# A helical minibinder against a LysR-type helix-turn-helix domain

A phenylalanine on a short loop, flanked by two leucines, is the most distinctive residue of this site, and the helices on either side each contribute a histidine. The target is an HTH lysR-type domain-containing protein from Verrucomicrobiota, and the sequence may represent just one domain of it.

Target sequence: MRPHRRDVLMKPILDSHKLLAFVTLARCGSFTQTANELFLTQSAVSHAIKSLEMELECRLFDRLGRKVCLTPAGKRLLDHARRILDEMQHARASVKTLFIDKSSGPSDQEHPWPKVAVE

Starting binder, a 75-residue minibinder: SYLERKEKLVKRNRELGEKVEEVGDEELLDEYIEIALDIFQEFESYPPEEITEEQFNKIYNRLEKRVEEFEKKLQ

The two are predicted to dock like this:
Amino acid sequence: MRPHRRDVLMKPILDSHKLLAFVTLARCGSFTQTANELFLTQSAVSHAIKSLEMELECRLFDRLGRKVCLTPAGKRLLDHARRILDEMQHARASVKTLFIDKSSGPSDQEHPWPKVAVE
Amino acid sequence: SYLERKEKLVKRNRELGEKVEEVGDEELLDEYIEIALDIFQEFESYPPEEITEEQFNKIYNRLEKRVEEFEKKLQ
């Protein structure tokens, strides 16, 4: 019996917000700085990371000392997470461009990403 | 102005996070994280020097309404 479409779509999709917290922590190397940059509490950042580690059943950062260092699994996820987040941003921009500017690629029209800066 | 309104919303959302953590409900914490990161991404995508006042008001009102709706869940 084939699984229902809803069941298939629930697995194994990673939460993009948790990926953003992960990528930011990997860049900042500090839970405090990551929390400040993302408008989160420090414990919320920790929660997001722990949730990812539980989903993937592996550690993404070393738990030794105060330094935040990527594990080998964390390094591999980072490469993917960057591409996922970039593609999600590009997908949003591409759809918006279709309704705002259909004559050519991104232009000087009101566009939330990345064209807001021009106007 | 822009910075004052942005700071008010960010502070309001941060205070909200503290309340969510006191409740201890993981689903509410996940929703808080989603809201906070959406606020971050919206302000990152639309720096004040690159948008009109009308564009800013639309963004701010949308984000503020979302925070307000979440606050009601905590009460």
């Amino acid at each position: 019996m084939r699984p229902h479409r809803r069941d298939v779509l629930m697995k194994p999709i990673l939460d993009s917000h948790k990926l953003l917290a992960f990528v930011t922590l990997a860049r900042c190397g500090s839970f405090t700085q990551t929390a400040n940059e993302l408008f989160l509490t420090q414990s919320a950042v920790s929660h997001a990371i722990k949730s990812l580690e539980m989903e993937l059943e592996c550690r993404l950062f070393d738990r030794l000392g105060r330094k935040v260092c990527l594990t080998p699994a964390g390094k591999r996820l980072l490469d993917h997470a960057r591409r996922i987040l970039d593609e999600m941003q590009h997908a949003r921009a591409s759809v918006k461009t279709l309704f705002i500017d259909k004559s050519s690629g991104p232009s000087d029209q009101e566009h939330p990403w990345p064209k807001v800066a021009v106007e | 102005s822009y910075l004052e309104r942005k700071e008010k919303l960010v502070k309001r959302n941060r205070e909200l996070g503290e309340k969510v953590e006191e409740v201890g409900d993981e689903e509410l914490l996940d929703e808080y994280i989603e809201i906070a990161l959406d606020i971050f991404q919206e302000f990152e995508s639309y720096p004040p020097e690159e948008i009109t006042e009308e564009q800013f008001n639309k963004i701010y009102n949308r984000l503020e309404k979302r925070v307000e709706e979440f606050e009601k869940k905590l009460q």

All structures and binding effects here are computed estimates, which only experiments could confirm.

The binder's second helix runs across the site, from the target's His47 past Leu40 and Leu38 to Phe39. Its first helix adds Val10 against that phenylalanine, along with hydrogen bonds from Arg14 and Glu21. Every mutation is in the binder, and each variant is compared with the baseline, the best design up to that point.

## Glu34 to Lys

Glu34 to Lys leaves predicted affinity essentially unchanged. Both side chains lie against the target's His17, so this contact seems to tolerate either charge. The baseline keeps Glu34.

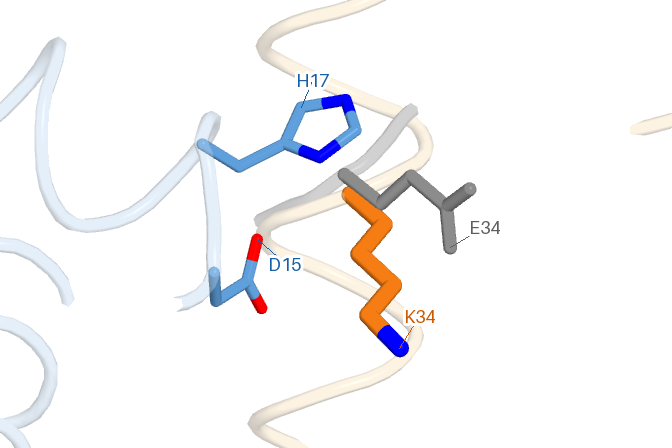
Glu34 to Lys near the target's Asp15 and His17, with the old side chain gray, the new one orange and target residues blue. The close-ups each come from a single predicted structure, whose polar contacts are dashed; the text follows the consensus of the predictions, so the two can differ.

## Leu29 to Arg, Glu34 to Tyr, Leu37 to Glu

Together, these three mutations rank far lower, and the binder can no longer be placed reliably. In the baseline, Leu29 rests on the target's His47, Glu34 meets His17, and Leu37 nestles among the target's His17, Leu20, Leu38 and Leu40. Burying a carboxylate among leucines is a likely problem, though the other mutations may contribute.

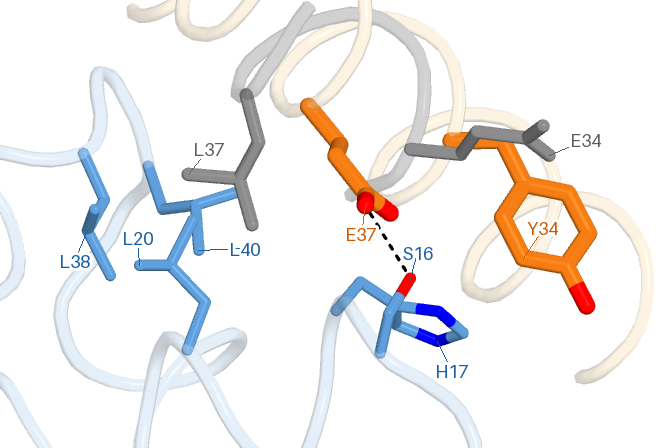
Leu37 to Glu and Glu34 to Tyr, with the target's His17, Leu20, Leu38 and Leu40.

## Leu37 to Asp, Phe40 to Ile, Glu50 to Tyr

The predicted effect of this trio is strongly negative, with no dependable model of the complex. Binder Phe40 normally covers the target's Glu37, Leu38 and Phe39, whereas Glu50 has no lasting contact. Shrinking the ring while putting a charge at 37 plausibly undermines the hydrophobic center of the interface.

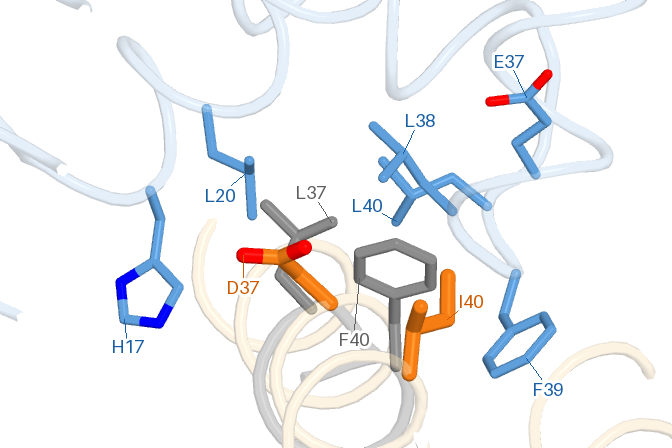
Phe40 to Ile and Leu37 to Asp, overlaid on the earlier design's pose near the target's Leu38, Phe39 and Leu40.

## Gln41 to Ile

Gln41 to Ile is predicted to boost binding. Old and new side chains both touch the target's Leu20, but isoleucine offers pure hydrocarbon in place of a polar amide, probably a better match for a leucine. Ile41 joins the baseline.

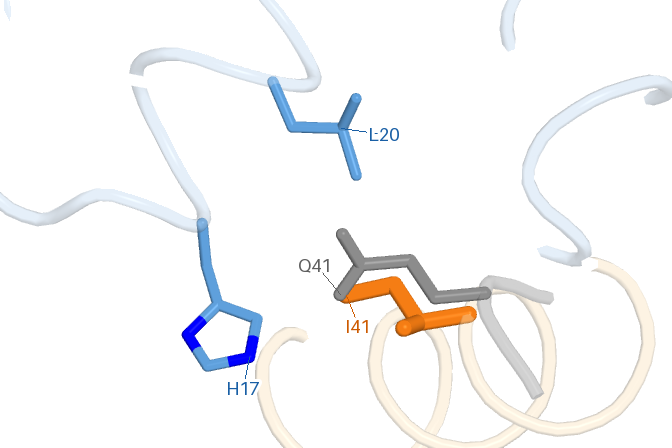
Gln41 to Ile beside the target's His17 and Leu20.

## Arg14 to Trp, Glu21 to Ser, Ile33 to Gln

This combination ranks far lower and leaves the binder's position uncertain. In the baseline, Arg14 hydrogen-bonds to the backbone of the target's Leu40, Glu21 bonds to its Thr41, and Ile33 fits against its Leu40, Ala44 and His47. The variant alters both polar anchors and makes a hydrophobic contact polar, so the costs cannot be separated.

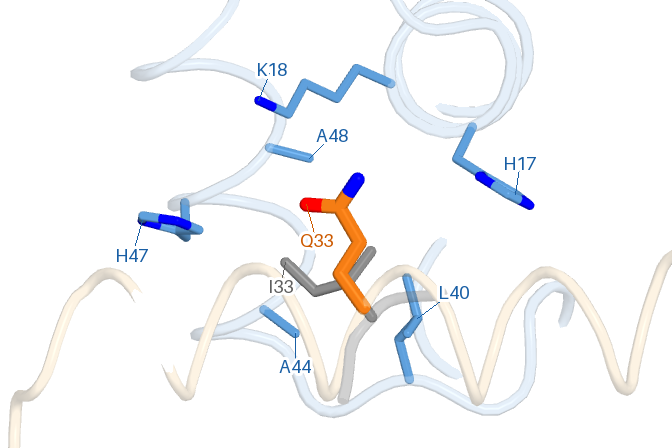
Ile33 to Gln among the target's Leu40, Ala44 and His47.

## Glu18 to Lys, Glu34 to Arg, Asp38 to Lys

Predicted affinity is lower with these three charge reversals. Position 18 only brushes the target's Thr41 either way. Arg34 removes a like-charge pairing with the target's Asp15 but makes little contact with it or His17. Lys38 gives up the aspartate's hydrogen bond to His17, and binder Arg14 loses its backbone bond. Those losses may outweigh any electrostatic relief.

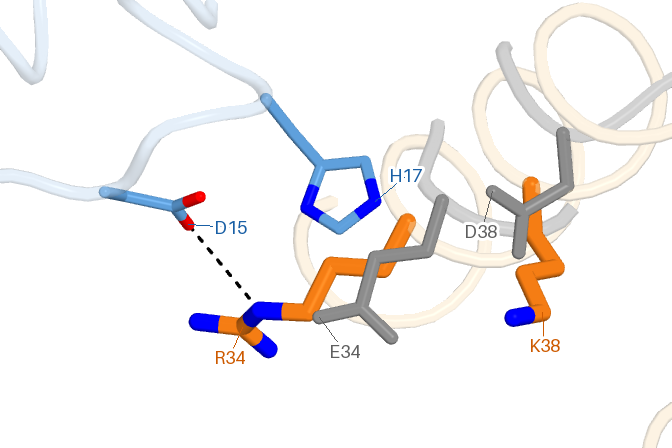
Glu34 to Arg and Asp38 to Lys near the target's Asp15 and His17.

## Leu29 to His

On its own, Leu29 to His is predicted to diminish binding. The histidine still lies against the target's His47, so no lost contact explains the result. Perhaps a nonpolar leucine covers that ring better than a second, polar imidazole does.

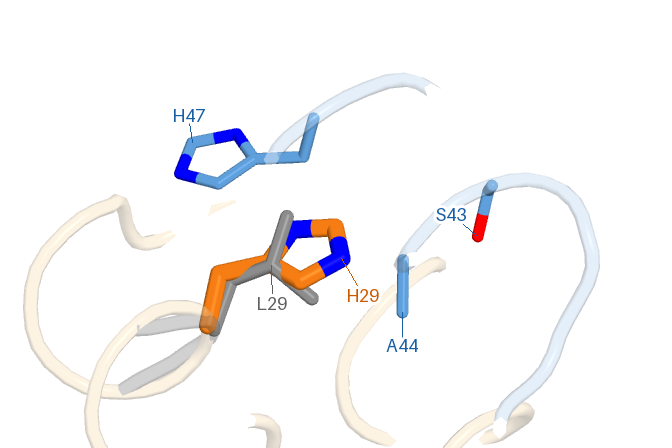
Leu29 to His near the target's Ser43, Ala44 and His47, with the old binder overlaid on the new pose.

## Ile33 to Met, Leu37 to Phe, Phe40 to Trp

The variant with all three ranks far lower, and no trustworthy binding geometry emerges. The original residues form a stripe across the target's Leu40, Leu38 and Phe39. The replacements are all hydrophobic but longer or bulkier, which suggests that shape matters here as well as nonpolar character.

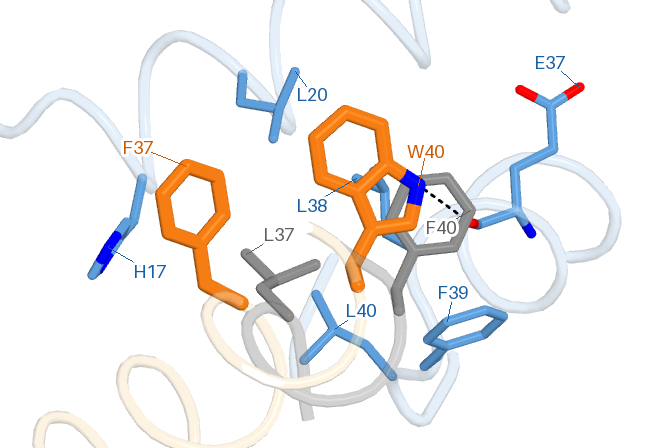
Phe40 to Trp and Leu37 to Phe, with the target's His17, Leu38, Phe39 and Leu40.

## Tyr32 to His, Leu37 to Phe

Tyr32 to His with Leu37 to Phe has a strongly negative predicted effect, and the docking is unresolved. Binder Tyr32 had rested on the target's Leu40 and Ala44, which a smaller ring may cover poorly. Phe37 recurs from the previous variant, pointing to crowding between the target's His17 and Leu38 without proving it.

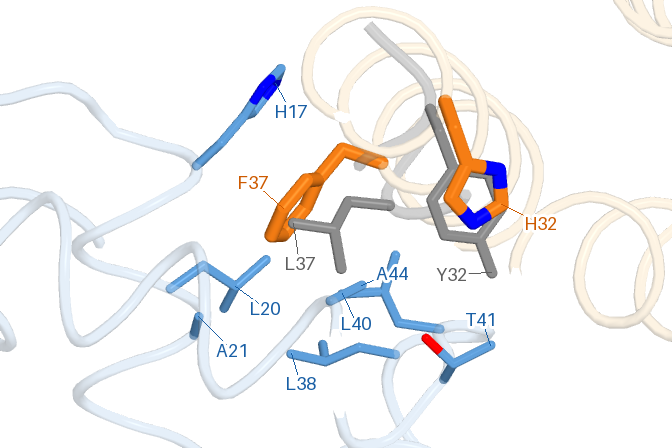
Leu37 to Phe and Tyr32 to His around the target's His17, Leu38, Leu40 and Ala44.

## Asn13 to Ser, Leu37 to Ile

Asn13 to Ser with Leu37 to Ile ranks higher. Ile37 keeps the leucine's partners, the target's His17, Leu38 and Leu40, while Ser13 loses the asparagine's hydrogen bond to the target's Phe39 backbone. Elsewhere, binder Asp30 gains a salt bridge to the target's Lys18, and binder Phe40 and Ile41 reach Pro114 and Trp113 in the target's tail. A subtle reseating may be responsible, but neither mutation can claim the credit alone. Both enter the baseline.

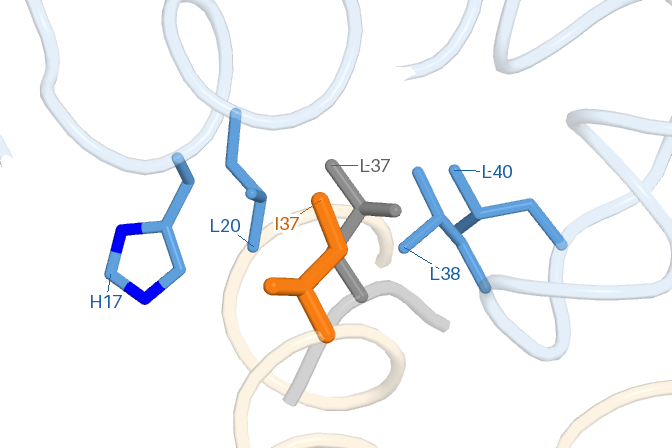
Leu37 to Ile among the target's His17, Leu20, Leu38 and Leu40.

## Arg5 to Lys, Glu26 to Ile

The predicted effect of Arg5 to Lys plus Glu26 to Ile is neutral. Position 5 stays clear of the target, and Ile26 only grazes the target's His47, where the glutamate had rested. Binder Ser13 gains a bond to the target's Phe39 backbone, while binder Ser45 loses one to the tail's Pro112. Neither mutation is kept.

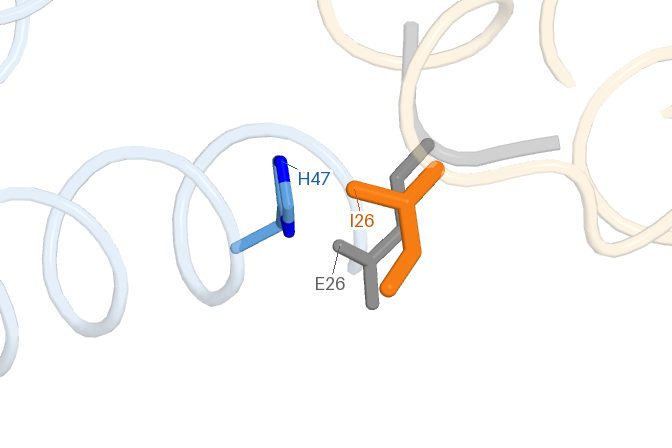
Glu26 to Ile beside the target's His47.

## Val10 to Ile, Ile37 to Asp

These two mutations are predicted to diminish binding sharply, leaving no credible placement. Binder Val10 had touched the target's Phe39, and isoleucine is a conservative replacement. The likelier cause is Asp37, facing the target's Leu38 and Leu40, which fits the earlier results with acids there.

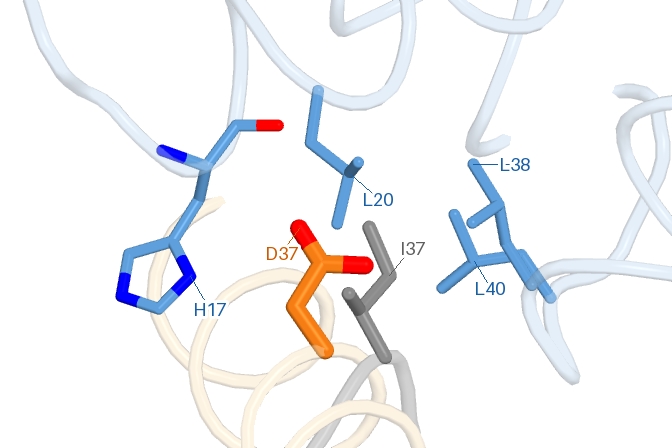
Ile37 to Asp, with the target's His17, Leu20, Leu38 and Leu40.

## Phe40 to Ile, Tyr46 to Phe

Predicted affinity is much lower for this pair. Ile40 still meets the target's Leu38 and Phe39 but no longer reaches Glu37 or Pro114. Phe46 loses the tyrosine's contact with the target's Glu110, and binder Ile41 and Ser45 also let go of the tail. The smaller side chain at 40 is a reasonable suspect, though it is not isolated.

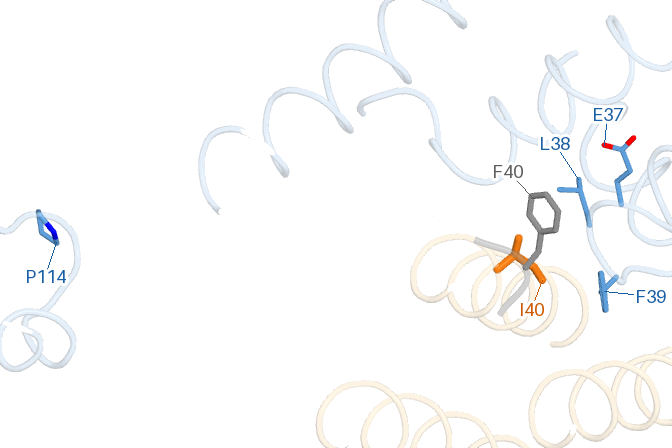
Phe40 to Ile near the target's Glu37, Leu38, Phe39 and Pro114.

## Ile37 to Leu, Ile41 to Asp

Combining Ile37 to Leu with Ile41 to Asp ranks far lower. Leu37 keeps the same partners and served in earlier baselines, so suspicion falls on Asp41, which abandons the target's Leu20 and Trp113 and merely skims Arg92. The binder also loses its salt bridge to the target's Lys18 and the contacts of Glu34 and Asp38 with the target's His17.

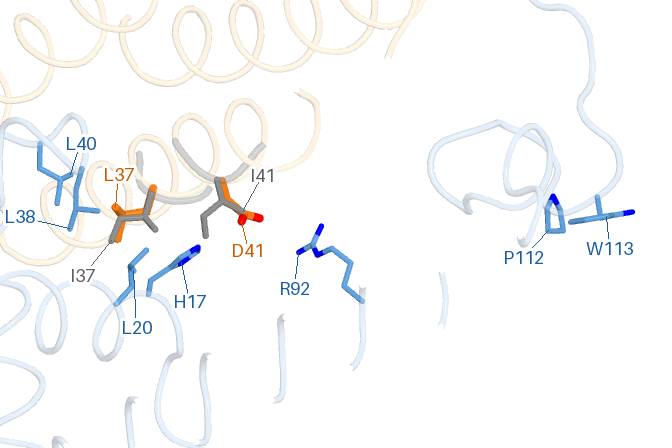
Ile37 to Leu and Ile41 to Asp, with the target's His17, Leu20, Leu38, Arg92 and Trp113.

## Lys58 to His, Ile59 to His

With both histidines, the variant ranks level with the baseline. These positions lie on the binder's third helix and make no persistent target contact before or after. The mutations are not carried forward.

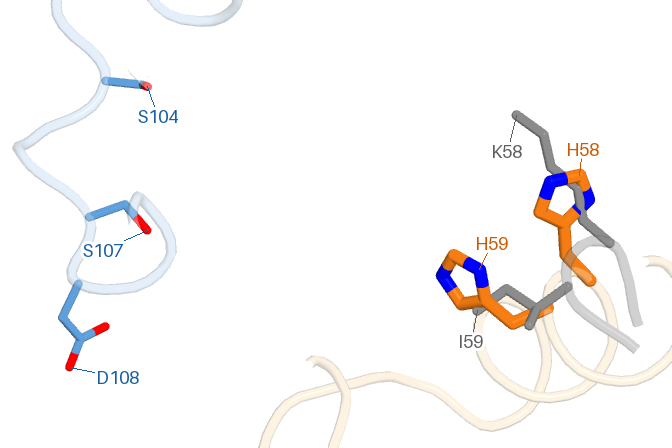
Lys58 to His and Ile59 to His, with the target's Ser104, Ser107 and Asp108.

## Asp30 to Thr, Gln55 to Tyr

For Asp30 to Thr with Gln55 to Tyr, the predicted effect is negative. Asp30 had bridged the target's Lys18 and His47, and a neutral threonine keeps neither bond. Tyr55 finds the target's Pro112, but binder Ile37 slips off the target's Leu38 and other tail contacts disappear. Losing the carboxylate is a plausible explanation.

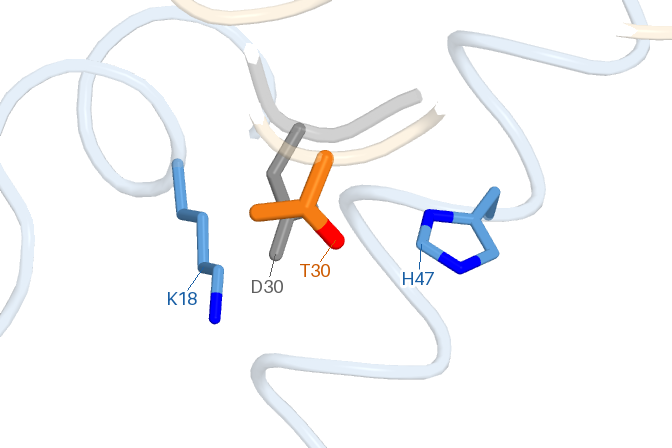
Asp30 to Thr near the target's Lys18 and His47.

## Lys6 to Asn, Glu26 to Ile, Glu34 to Lys

These three mutations are predicted to boost binding. Asn6 comes just within reach of the target's Phe39, and Ile26 loosens the contact with His47. Lys34 stays on the target's His17 while removing the like charge near Asp15. Binder Leu9 and Ser13 now close around the target's Phe39, with Ser13 bonding to its backbone, although several tail contacts vanish.

Ile26 and Lys34 each appeared in a neutral variant earlier, so the gain may come from Asn6 or from the combination. All three pass into the baseline.

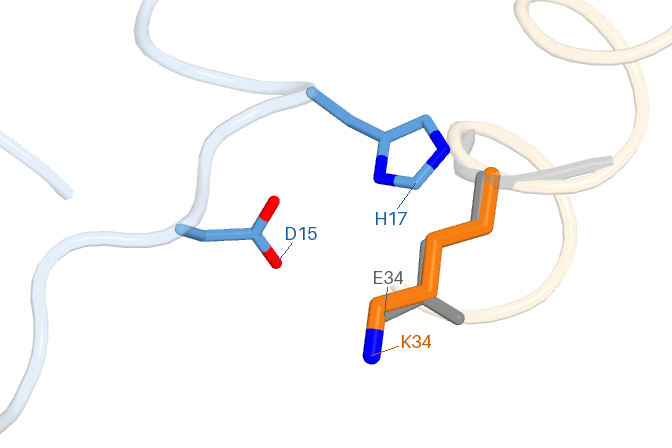
Glu34 to Lys beside the target's Asp15 and His17.

## Lys34 to Ser, Phe40 to Leu

Predicted affinity is far lower with Lys34 to Ser and Phe40 to Leu, and the binder shifts on the target. Ser34 still touches the target's His17. Leu40 keeps the target's Leu38 and Phe39 and picks up Pro114 but loses Glu37, while binder Leu9 and Ser13 release Phe39. As with isoleucine, an aliphatic side chain seems a poor substitute for the ring, though Ser34 may contribute.

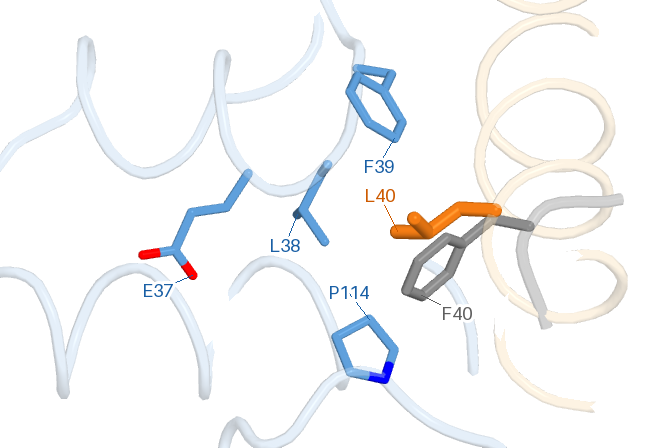
Phe40 to Leu near the target's Glu37, Leu38, Phe39 and Pro114, with the old binder overlaid on the new pose.

## What this target wants from a binder

The best design carries Lys6 to Asn, Asn13 to Ser, Glu26 to Ile, Glu34 to Lys, Leu37 to Ile and Gln41 to Ile. It ranks far higher than the start, and its interface is predicted with confidence.

Final binder: SYLERNEKLVKRSRELGEKVEEVGDIELLDEYIKIAIDIFIEFESYPPEEITEEQFNKIYNRLEKRVEEFEKKLQ

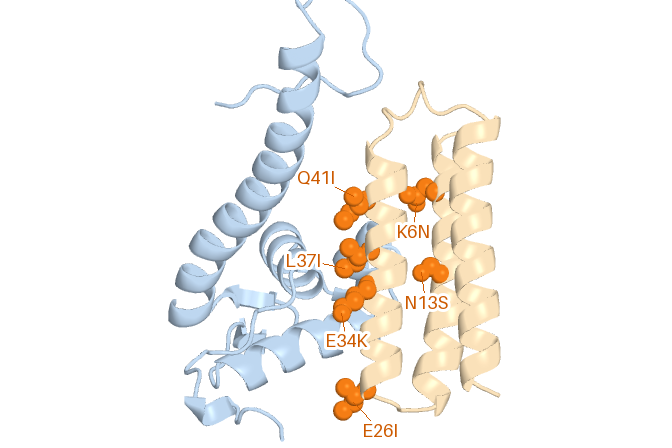
The final complex, with the target pale blue, the binder pale orange and side chains that differ from the start as orange spheres.

The predictions favor a closely fitted hydrophobic stripe on the binder's second helix: Leu29 on the target's His47, Tyr32 and Ile33 on its Leu40 and Ala44, Ile or Leu at 37 on its Leu38 and Leu40, Phe40 across its Glu37 to Phe39, and Ile41 on its Leu20. The target's Phe39 is enclosed by binder Leu9, Val10, Ser13, Ala36, Ile39, Phe40 and Phe43.

Around that stripe, the favored design keeps polar anchors: Arg14 to the target's Asn36 and Leu40 backbone, Glu21 to its Thr41 and Ser43, Asp30 to its Lys18 and His47, and Asp38 to its His17. Binder positions 26 and 34 are more permissive, and contacts with the target's tail seem dispensable.

The predictions disfavor histidine at 29 and, on the evidence of combined mutations, acids at 37 or 41, an aromatic ring at 37, loss of the polar anchors, and any of the tested replacements for Phe40.